Mutating an antibody Fv against an archaeal SHSP domain

The target, an SHSP domain-containing protein from a Thermoproteota archaeon: MSIDRIWREIWTFISFRPGGIEPLHEVEVGRDNVRITVDLPGVRKEDVKLEISEIAVRLEAVCSIAGEGICYKKEIELPVEVDPSGAKARLRGGVLEIVIPIKGRKFHSVKVE

The starting antibody Fv: VH: EVQLQQSGAELVKPGASVKLSCTASGFPYPIKNMHWVKQRPEKGLEWIGRIHTVVGYTKYDPKFQDKATITADTSSNTAYLQLSSLTSEDTAVYYCAGAKNFALAYWGQGTTLTVSS VL: DIQMTQSPASLSASVGETVTITCRASGNIYNFLAWYQQKQGKSPQLLVYNANNLADGVPSRFSGSGSGTQYSLKINSLQPEDFGSYYCQHSGTAIRTFGGGTKLEIK

Modelled complex:
């Protein structure tokens, strides 16, 4: 059964906007997580500003070659509410991967007294 | 020419339920984020809630949690607002609106609901 | 939940004047703020999204500004078609909230 993936959206166009370029990205909704990938060629991880709310991902990246301004800017509306405190992000090979737990889908161990 | 076409005006009695519809046309892809907004006569706009039409995930303003139910049918590109246990306070114009860039970019023409008291 | 305080509630102005309408959020909404115009008997129309971006087809005499919790809509050189009601709305959290509205009337 292929019901683990609820929804996927792929943006294949680069877009110019005031303040930066909108990068290519993909959003995938799984059972427990939202996974987002963003193409950020030429960007170092220390030059990425990533902010996550329960409903949105905001990305800005400073282009180190240009030395000034924002090279990439993207705001992504999430299809479900997520738990930002559980977010993990890594930049490898020019691709930023963000994995965020869907709100209310985590189990926690509780000590019985 | 993107359009959100809403169902026609309704005149209903207190205590009944009503189901309003909103059909999208002229879009190359299904609208994903559909919102409902209430406006009572000579009052401002009140956000009721939203649905992600593909995932089915909904969110409501707490004031409408027990009043409103939002659903969607992706095959017909239609969203619905069901209002239950109608009272005179439910007399209003109801708008559907499609989101783009975190904002309500597309608006239906509104459906007038009158609840006779 | 975030509350939106919009001011003024009503405003009288003459054609050619410049007016400013403000919205204050009870918490940070990260520039996820929109402005709508509603003419009497019509559906609302989007003017500004993400605080300072004009929607397609909106005249350049409209501009949005602000950040954090304070936001403004400015209308330069008012035209007869600009009279009506204006609303802000945040989308910075899962529950969206409209401001109370501003009715702009001809003086």
């Amino acid at each position: 059964m292929s019901i683990d993936r609820i929804w996927r959206e792929i943006w294949t166009f680069i877009s110019f906007r005031p303040g930066g370029i909108e990068p290519l990205h993909e959003v995938e909704v799984g059972r427990d997580n939202v996974r987002i990938t963003v193409d950020l060629p030429g960007v170092r991880k220390e030059d990425v500003k990533l902010e996550i709310s329960e409903i949105a991902v905001r990305l800005e990246a400073v282009c180190s070659i240009a030395g000034e301004g924002i090279c990439y800017k993207k705001e992504i509306e999430l299809p479900v509410e997520v738990d930002p405190s559980g977010a993990k992000a890594r930049l490898r090979g020019g691709v930023l991967e963000i994995v965020i737990p869907i709100k209310g889908r985590k189990f926690h161990s509780v000590k019985v007294e | 020419e993107v359009q959100l076409q809403q169902s026609g005006a309704e005149l209903v009695k207190p205590g009944a339920s009503v189901k309003l519809s909103c059909t999208a046309s002229g879009f190359p892809y299904p609208i994903k984020n559909m919102h409902w907004v209430k406006q009572r006569p000579e009052k401002g706009l009140e956000w009721i809630g939203r649905i992600h039409t593909v995932v089915g995930y909904t969110k409501y303003d707490p004031k409408f949690q027990d009043k409103a139910t939002i659903t969607a049918d992706t095959s017909s590109n239609t969203a619905y607002l069901q209002l239950s246990s109608l009272t005179s306070e439910d007399t209003a114009v109801y708008y559907c609106a499609g989101a783009k860039n975190f904002a309500l970019a597309y608006w239906g023409q509104g459906t007038t609901l009158t609840v006779s008291s | 939940d975030i509350q939106m305080t919009q001011s003024p509630a009503s405003l009288s102005a003459s054609v050619g004047e410049t007016v400013t309408i403000t919205c204050r959020a009870s918490g940070n909404i990260y520039n996820f703020l929109a402005w709508y115009q509603q003419k009497q008997g019509k559906s609302p129309q989007l003017l500004v999204y993400n605080a300072n971006n004009l929607a397609d087809g909106v005249p350049s005499r409209f501009s949005g500004s602000g950040s954090g919790t304070q936001y403004s809509l400015k209308i330069n050189s008012l035209q007869p078609e600009d009279f009506g009601s204006y609303y802000c709305q945040h989308s910075g959290t899962a529950i969206r909230t409209f401001g109370g509205g501003t009715k702009l009337e001809i003086k």

The site centers on the target's Glu75–Glu81 stretch, which runs from a strand into a loop, along with Trp7, Glu9, Ala56 and Arg58. Antibody residues carry H: or L: for the heavy or light chain, target residues have no prefix, and numbering is sequential along each chain. All structures and binding effects here are computed, not measured. Each candidate is compared with the parent sequence, the best design up to that point.

Is the candidate with L:Tyr30→Asn and L:Asn53→Tyr a poorer binder than the parent sequence? No, it is predicted to be a better one. L:Asn53, in CDR-L2, has no lasting contact, whereas tyrosine hydrogen-bonds to Arg17 and the Pro18 backbone and rests against the proline ring. In CDR-L1, position 30 keeps its backbone hydrogen bond to Arg58. The tyrosine's reach probably explains the gain, though it is not tested alone. Both mutations carry forward.

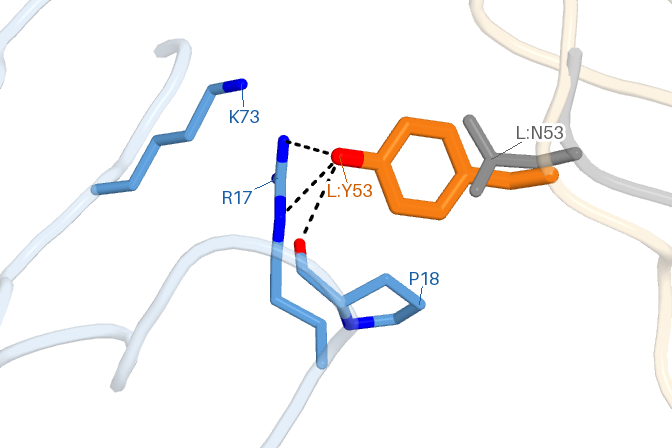
L:Asn53→Tyr near Arg17 and Pro18, with the old side chain gray, the new one orange and target residues blue. Dashes in these pictures mark polar contacts in a single prediction; only those that persist from model to model count as bonds in the text.

Do L:Asn30→Trp and L:Ala94→Trp make a better, worse or equivalent binder? Worse, by prediction. The backbone bond to Arg58 again survives. In CDR-L3, L:Ala94 touches only Glu81, while tryptophan also covers Glu54, Ile55 and Val80 and hydrogen-bonds to the Glu54 backbone. However, H:Lys59 stops lying against Glu81, so the large ring may disturb its neighbors.

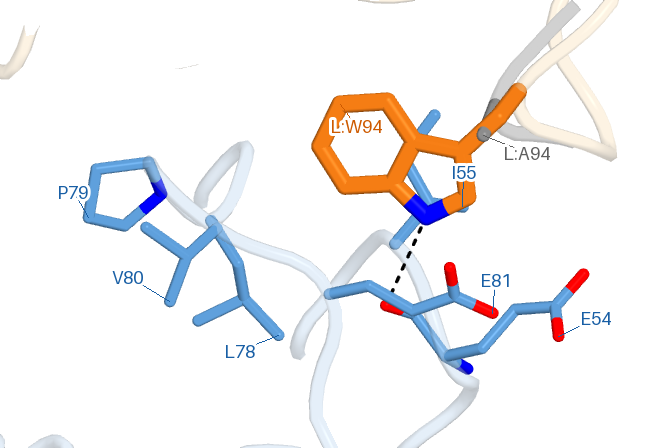
L:Ala94→Trp with Glu54, Ile55, Val80 and Glu81.

Where does the candidate with H:Asn33→Arg and L:Thr93→Ser land relative to the parent sequence? Far below it in predicted binding. H:Asn33, in CDR-H1, only grazes Glu77, as L:Thr93 does Ile55. Arginine might seem a natural partner for a glutamate, but Glu77 already pairs with L:Arg96, and another long cation could crowd it. That remains a guess, since the candidate has no reliable modelled placement.

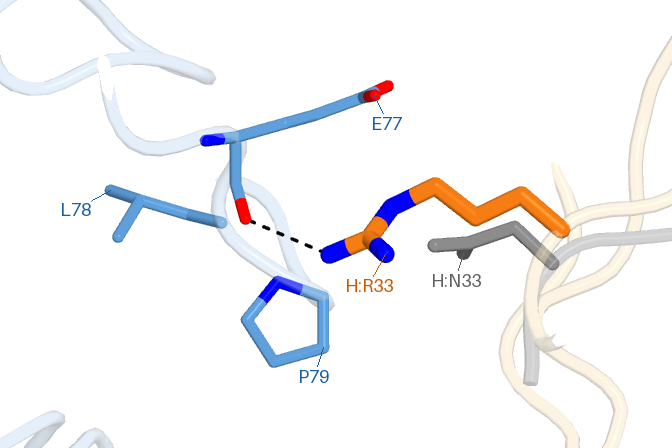
H:Asn33→Arg beside Glu77, Leu78 and Pro79.

Is binding tighter or looser after H:Tyr57→Gln and H:Phe102→Trp? Much looser, the prediction says. In the parent sequence, H:Tyr57 of CDR-H2 lies against Val80 and Glu81 and hydrogen-bonds to the latter, while H:Phe102 of CDR-H3 covers Ala56, Glu75, Ile76 and Glu77. Glutamine gives up a ring and tryptophan may be too bulky, but the modelled complex is too uncertain to show either effect.

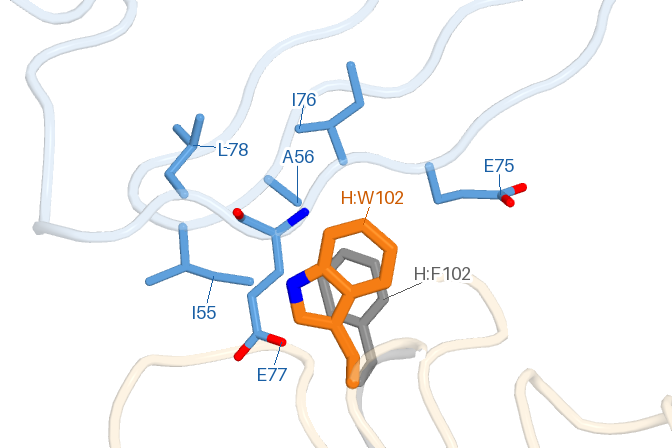
H:Phe102→Trp, laid onto the earlier design's pose, with Ala56, Glu75, Ile76 and Glu77.

Do L:Gly92→Pro and L:Arg96→Phe give a poorer binder? Yes, a far poorer one is predicted, with no dependable binding arrangement. Phenylalanine cannot replace the salt bridge from L:Arg96 to Glu77. Proline, where glycine merely brushes Ile55, also restricts the CDR-L3 backbone. Either change could account for the loss.

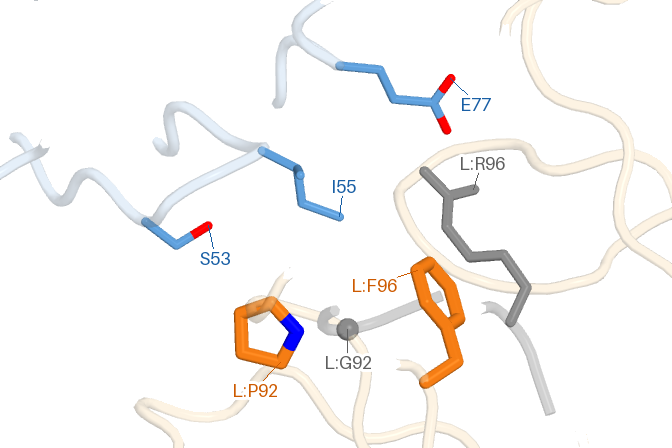
L:Gly92→Pro and L:Arg96→Phe near Ser53, Ile55 and Glu77.

Is the candidate with H:Val55→Glu and L:Phe32→Ala better, worse or equivalent? Far worse, as computed. Position H:55 leaves Trp7 for Val29 and Pro79, and H:Lys32, H:His52 and H:Val54 lose Trp7 too. L:Phe32 spans Ala56, Arg58 and Glu75, whereas alanine scarcely reaches Arg58. New contacts from H:Arg50 to the Pro79 backbone and from H:Tyr57 to Val29 do not compensate. A charge probably suits the nonpolar patch around Trp7 poorly, though the missing phenyl ring may matter as much.

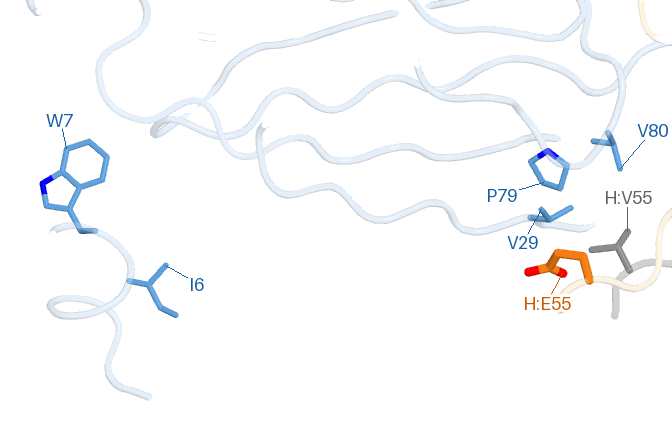
H:Val55→Glu with Trp7, Val29 and Pro79.

Where do H:Tyr57→Arg and L:Thr93→Phe leave the design? Far below the parent sequence in predicted binding. Arginine removes the ring that sits on Val80 and Glu81, and phenylalanine adds bulk where threonine only skims Ile55. The candidate cannot be placed on the target with confidence, so contacts do not settle the cause.

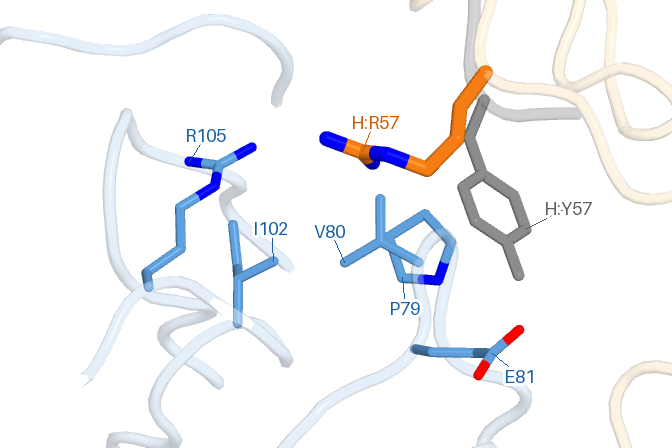
H:Tyr57→Arg, laid onto the earlier design's pose, near Val80, Glu81 and Arg105.

Tighter or looser with H:Tyr57→Trp and L:Tyr53→Gln? Looser, in the prediction. Tryptophan rests on Pro79 and Val80 but gives up Glu81, hydrogen bond included. Glutamine loses the tyrosine's bonds to Arg17 and Pro18 and only brushes the proline. H:Lys59 also loses its close fit with Glu81, and L:Phe32 with Glu75. Each substitute seems to keep only part of tyrosine's chemistry.

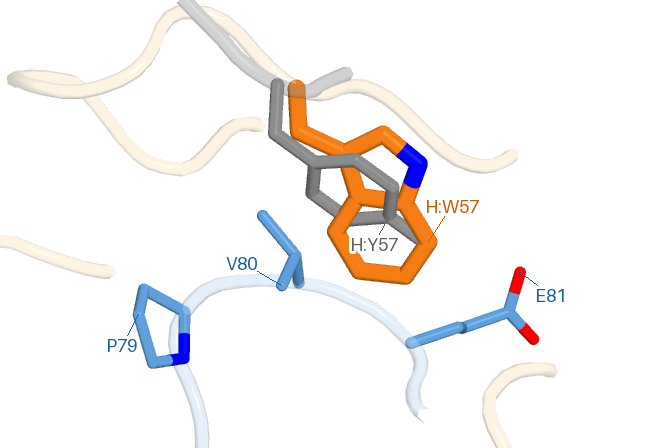
H:Tyr57→Trp beside Pro79, Val80 and Glu81.

Is the candidate with H:Tyr57→Leu and H:Phe102→Tyr a poorer binder? Yes, much poorer by prediction, and its position on the target is unresolved. Leucine cannot hydrogen-bond to Glu81. The added hydroxyl at H:102 may lack room or a partner against Ala56 and the Glu75–Glu77 strand, but the two effects cannot be separated.

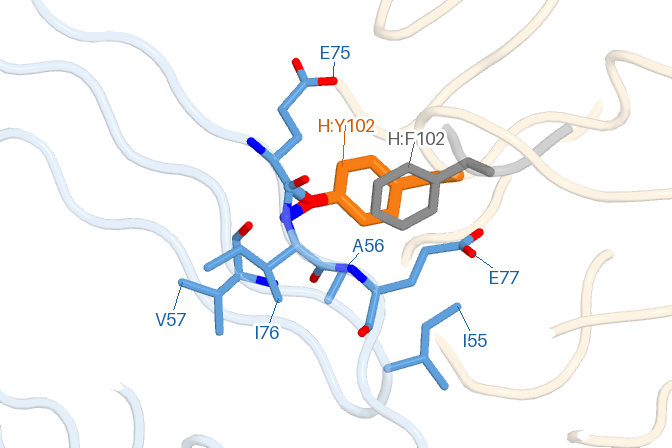
H:Phe102→Tyr with Ala56, Glu75, Ile76 and Glu77.

How do H:Asn33→His and L:Phe32→Arg rate: better, worse or equivalent? The predicted binding is worse. Histidine sits more fully against Glu77 than asparagine does. Arginine trades the phenyl ring's broad contact for a salt bridge with Glu75, but comes close to the like charge of Arg58, and L:Tyr53 stops resting on Pro18. A neutral ring plausibly suits this spot because it is flanked by opposite charges.

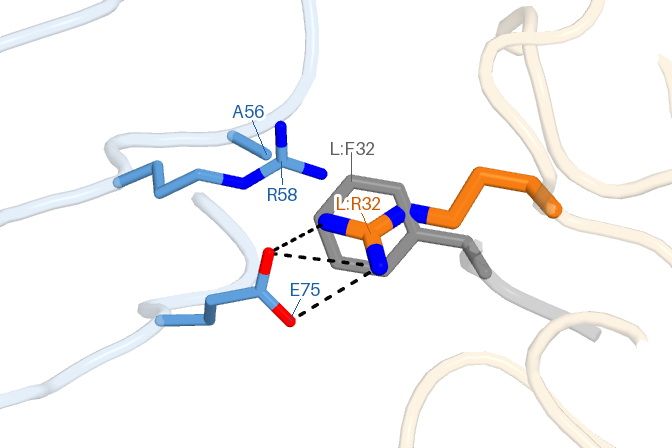
L:Phe32→Arg among Ala56, Arg58 and Glu75.

Where does the candidate with L:Asn50→Gln and L:Ala94→Gly land? Far below the parent sequence, by computation, with no trustworthy docked structure. L:Asn50, in CDR-L2, is only just in reach of Glu75, and glutamine lengthens it. Glycine removes the methyl group that meets Glu81 and may loosen CDR-L3. These modest contacts do not explain so large a drop.

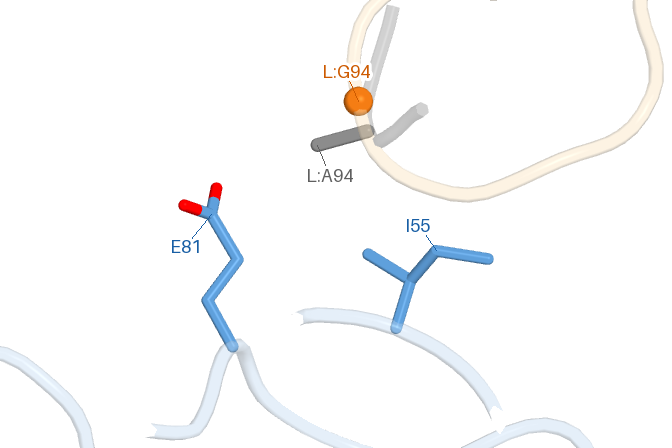
L:Ala94→Gly, laid onto the earlier design's pose, near Ile55 and Glu81.

Is binding tighter or looser after H:Tyr29→His and H:Lys32→Arg? Neither, really: it is predicted to stay about the same. In CDR-H1, histidine drops the tyrosine's faint contact with Phe13. Arginine stays against Trp7 but lacks the lysine's salt bridge with Glu9, which suggests that this bridge is dispensable. The parent sequence is retained.

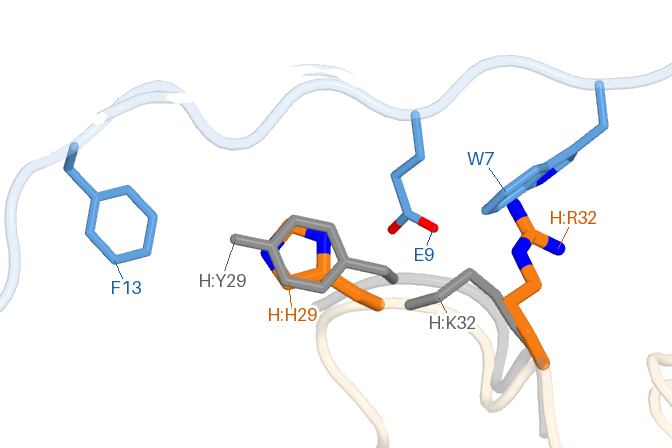
H:Lys32→Arg and H:Tyr29→His with Trp7, Glu9 and Phe13.

Do H:Tyr57→Leu and L:Tyr53→Val make a poorer binder? Yes, a far poorer one in the model. Leucine keeps Val80 but loses Glu81, and valine holds neither Arg17 nor Pro18. H:Lys32 also comes off Trp7, and H:Lys59 no longer lies along Glu81. Nonpolar side chains appear unable to stand in for this pair of hydrogen-bonding rings.

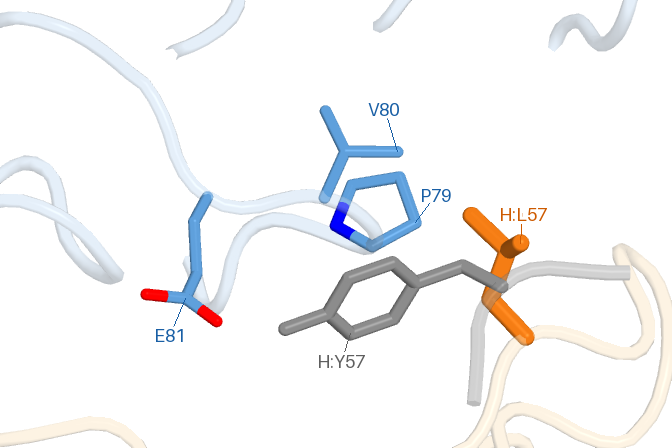
H:Tyr57→Leu beside Pro79, Val80 and Glu81.

Better, worse or equivalent with H:Lys32→Arg and H:Tyr57→Arg? Worse, as predicted. This time H:Arg32 keeps the Glu9 salt bridge but leaves Trp7. H:Arg57 touches Val80 yet fails to pair with Glu81, instead approaching the positively charged Arg105. Since H:Arg32 is tolerated in an earlier pairing, position 57 is the likelier cause.

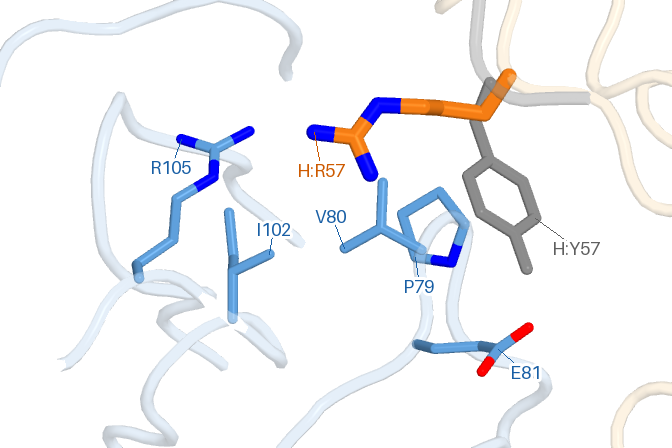
H:Tyr57→Arg near Val80, Glu81 and Arg105.

Where do H:Asn33→Phe and L:Gly92→Ser put the design relative to the parent sequence? Above it in predicted binding. Phenylalanine turns a glancing contact with Glu77 into a firm one and extends to Pro79, whose ring suits an aromatic neighbor. Serine only brushes Ser53 and Ile55, and L:Phe32 loses Ala56. The new ring is the more plausible source of the gain, though neither mutation is isolated. Both join the parent sequence.

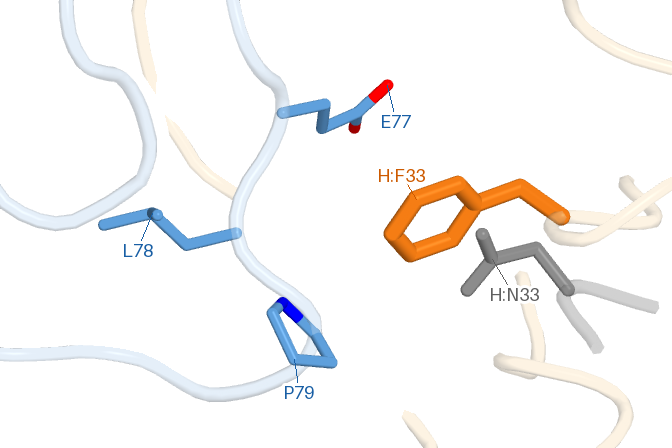
H:Asn33→Phe with Glu77, Leu78 and Pro79.

Tighter or looser after H:Lys32→Asn and H:Val54→Gly? Tighter, according to the prediction. In the updated parent sequence, H:Lys32 contacts only Glu9, forming a salt bridge; asparagine hydrogen-bonds to Glu9 and also lies against Trp7. Glycine gives up most of the valine's contact with Trp7, while L:Tyr53 settles against Arg17. Smaller side chains may let the heavy-chain loops seat better, but the contacts do not clearly explain the gain. Both mutations are kept.

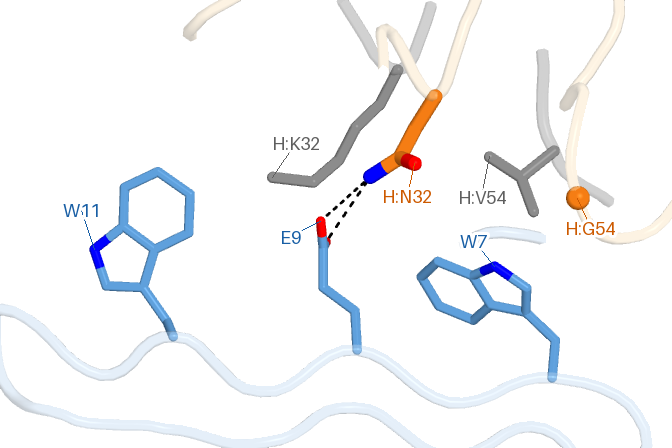
H:Lys32→Asn and H:Val54→Gly with Trp7, Glu9 and Trp11.

The best design overall carries H:Lys32→Asn, H:Asn33→Phe, H:Val54→Gly, L:Tyr30→Asn, L:Asn53→Tyr and L:Gly92→Ser. It is predicted to bind far better than the starting Fv, with a confidently modelled interface.

Its sequence: VH: EVQLQQSGAELVKPGASVKLSCTASGFPYPINFMHWVKQRPEKGLEWIGRIHTGVGYTKYDPKFQDKATITADTSSNTAYLQLSSLTSEDTAVYYCAGAKNFALAYWGQGTTLTVSS VL: DIQMTQSPASLSASVGETVTITCRASGNINNFLAWYQQKQGKSPQLLVYNANYLADGVPSRFSGSGSGTQYSLKINSLQPEDFGSYYCQHSSTAIRTFGGGTKLEIK

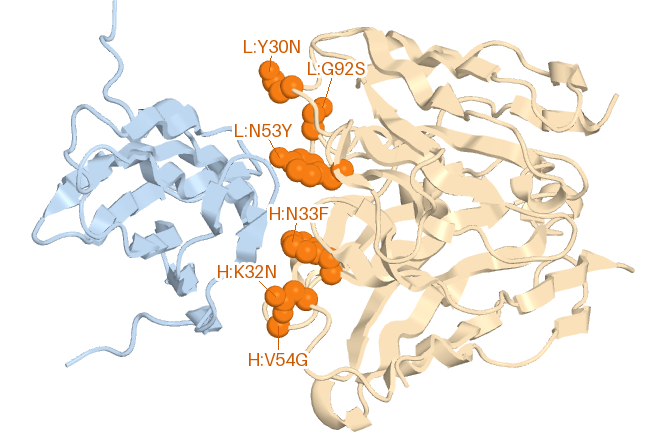
The whole final complex, with the target pale blue, the binder pale orange and side chains that differ from the start as orange spheres.

What does this target want from a binder? Bearing in mind that every mutation comes paired with another, the predictions favor aromatic rings over the central stretch: H:Phe33 on Glu77 and Pro79, H:Phe102 on Ala56 and Glu75–Glu77, and L:Phe32 across Arg58 and Glu75. They favor tyrosine where a ring can also hydrogen-bond, at H:57 by Val80 and Glu81 and at L:53 by Arg17 and Pro18. Every candidate that replaces either tyrosine fares worse.

Positive charge fits at H:Arg50 and L:Arg96, which pair with Glu77, and at H:Lys59, which pairs with Glu81. Trp7 is held by H:His52, H:Val55 and H:Asn32, whose neutral amide also satisfies Glu9. L:30 binds Arg58 through its backbone with each side chain tried, and alanine does better at L:94 than tryptophan or glycine in the pairings tested.

The predictions argue against arginine at H:33, or at L:32 and H:57 where the target's own arginines are close, against an acid at H:55 beside Trp7, and against enlarging H:Phe102 or removing L:Arg96.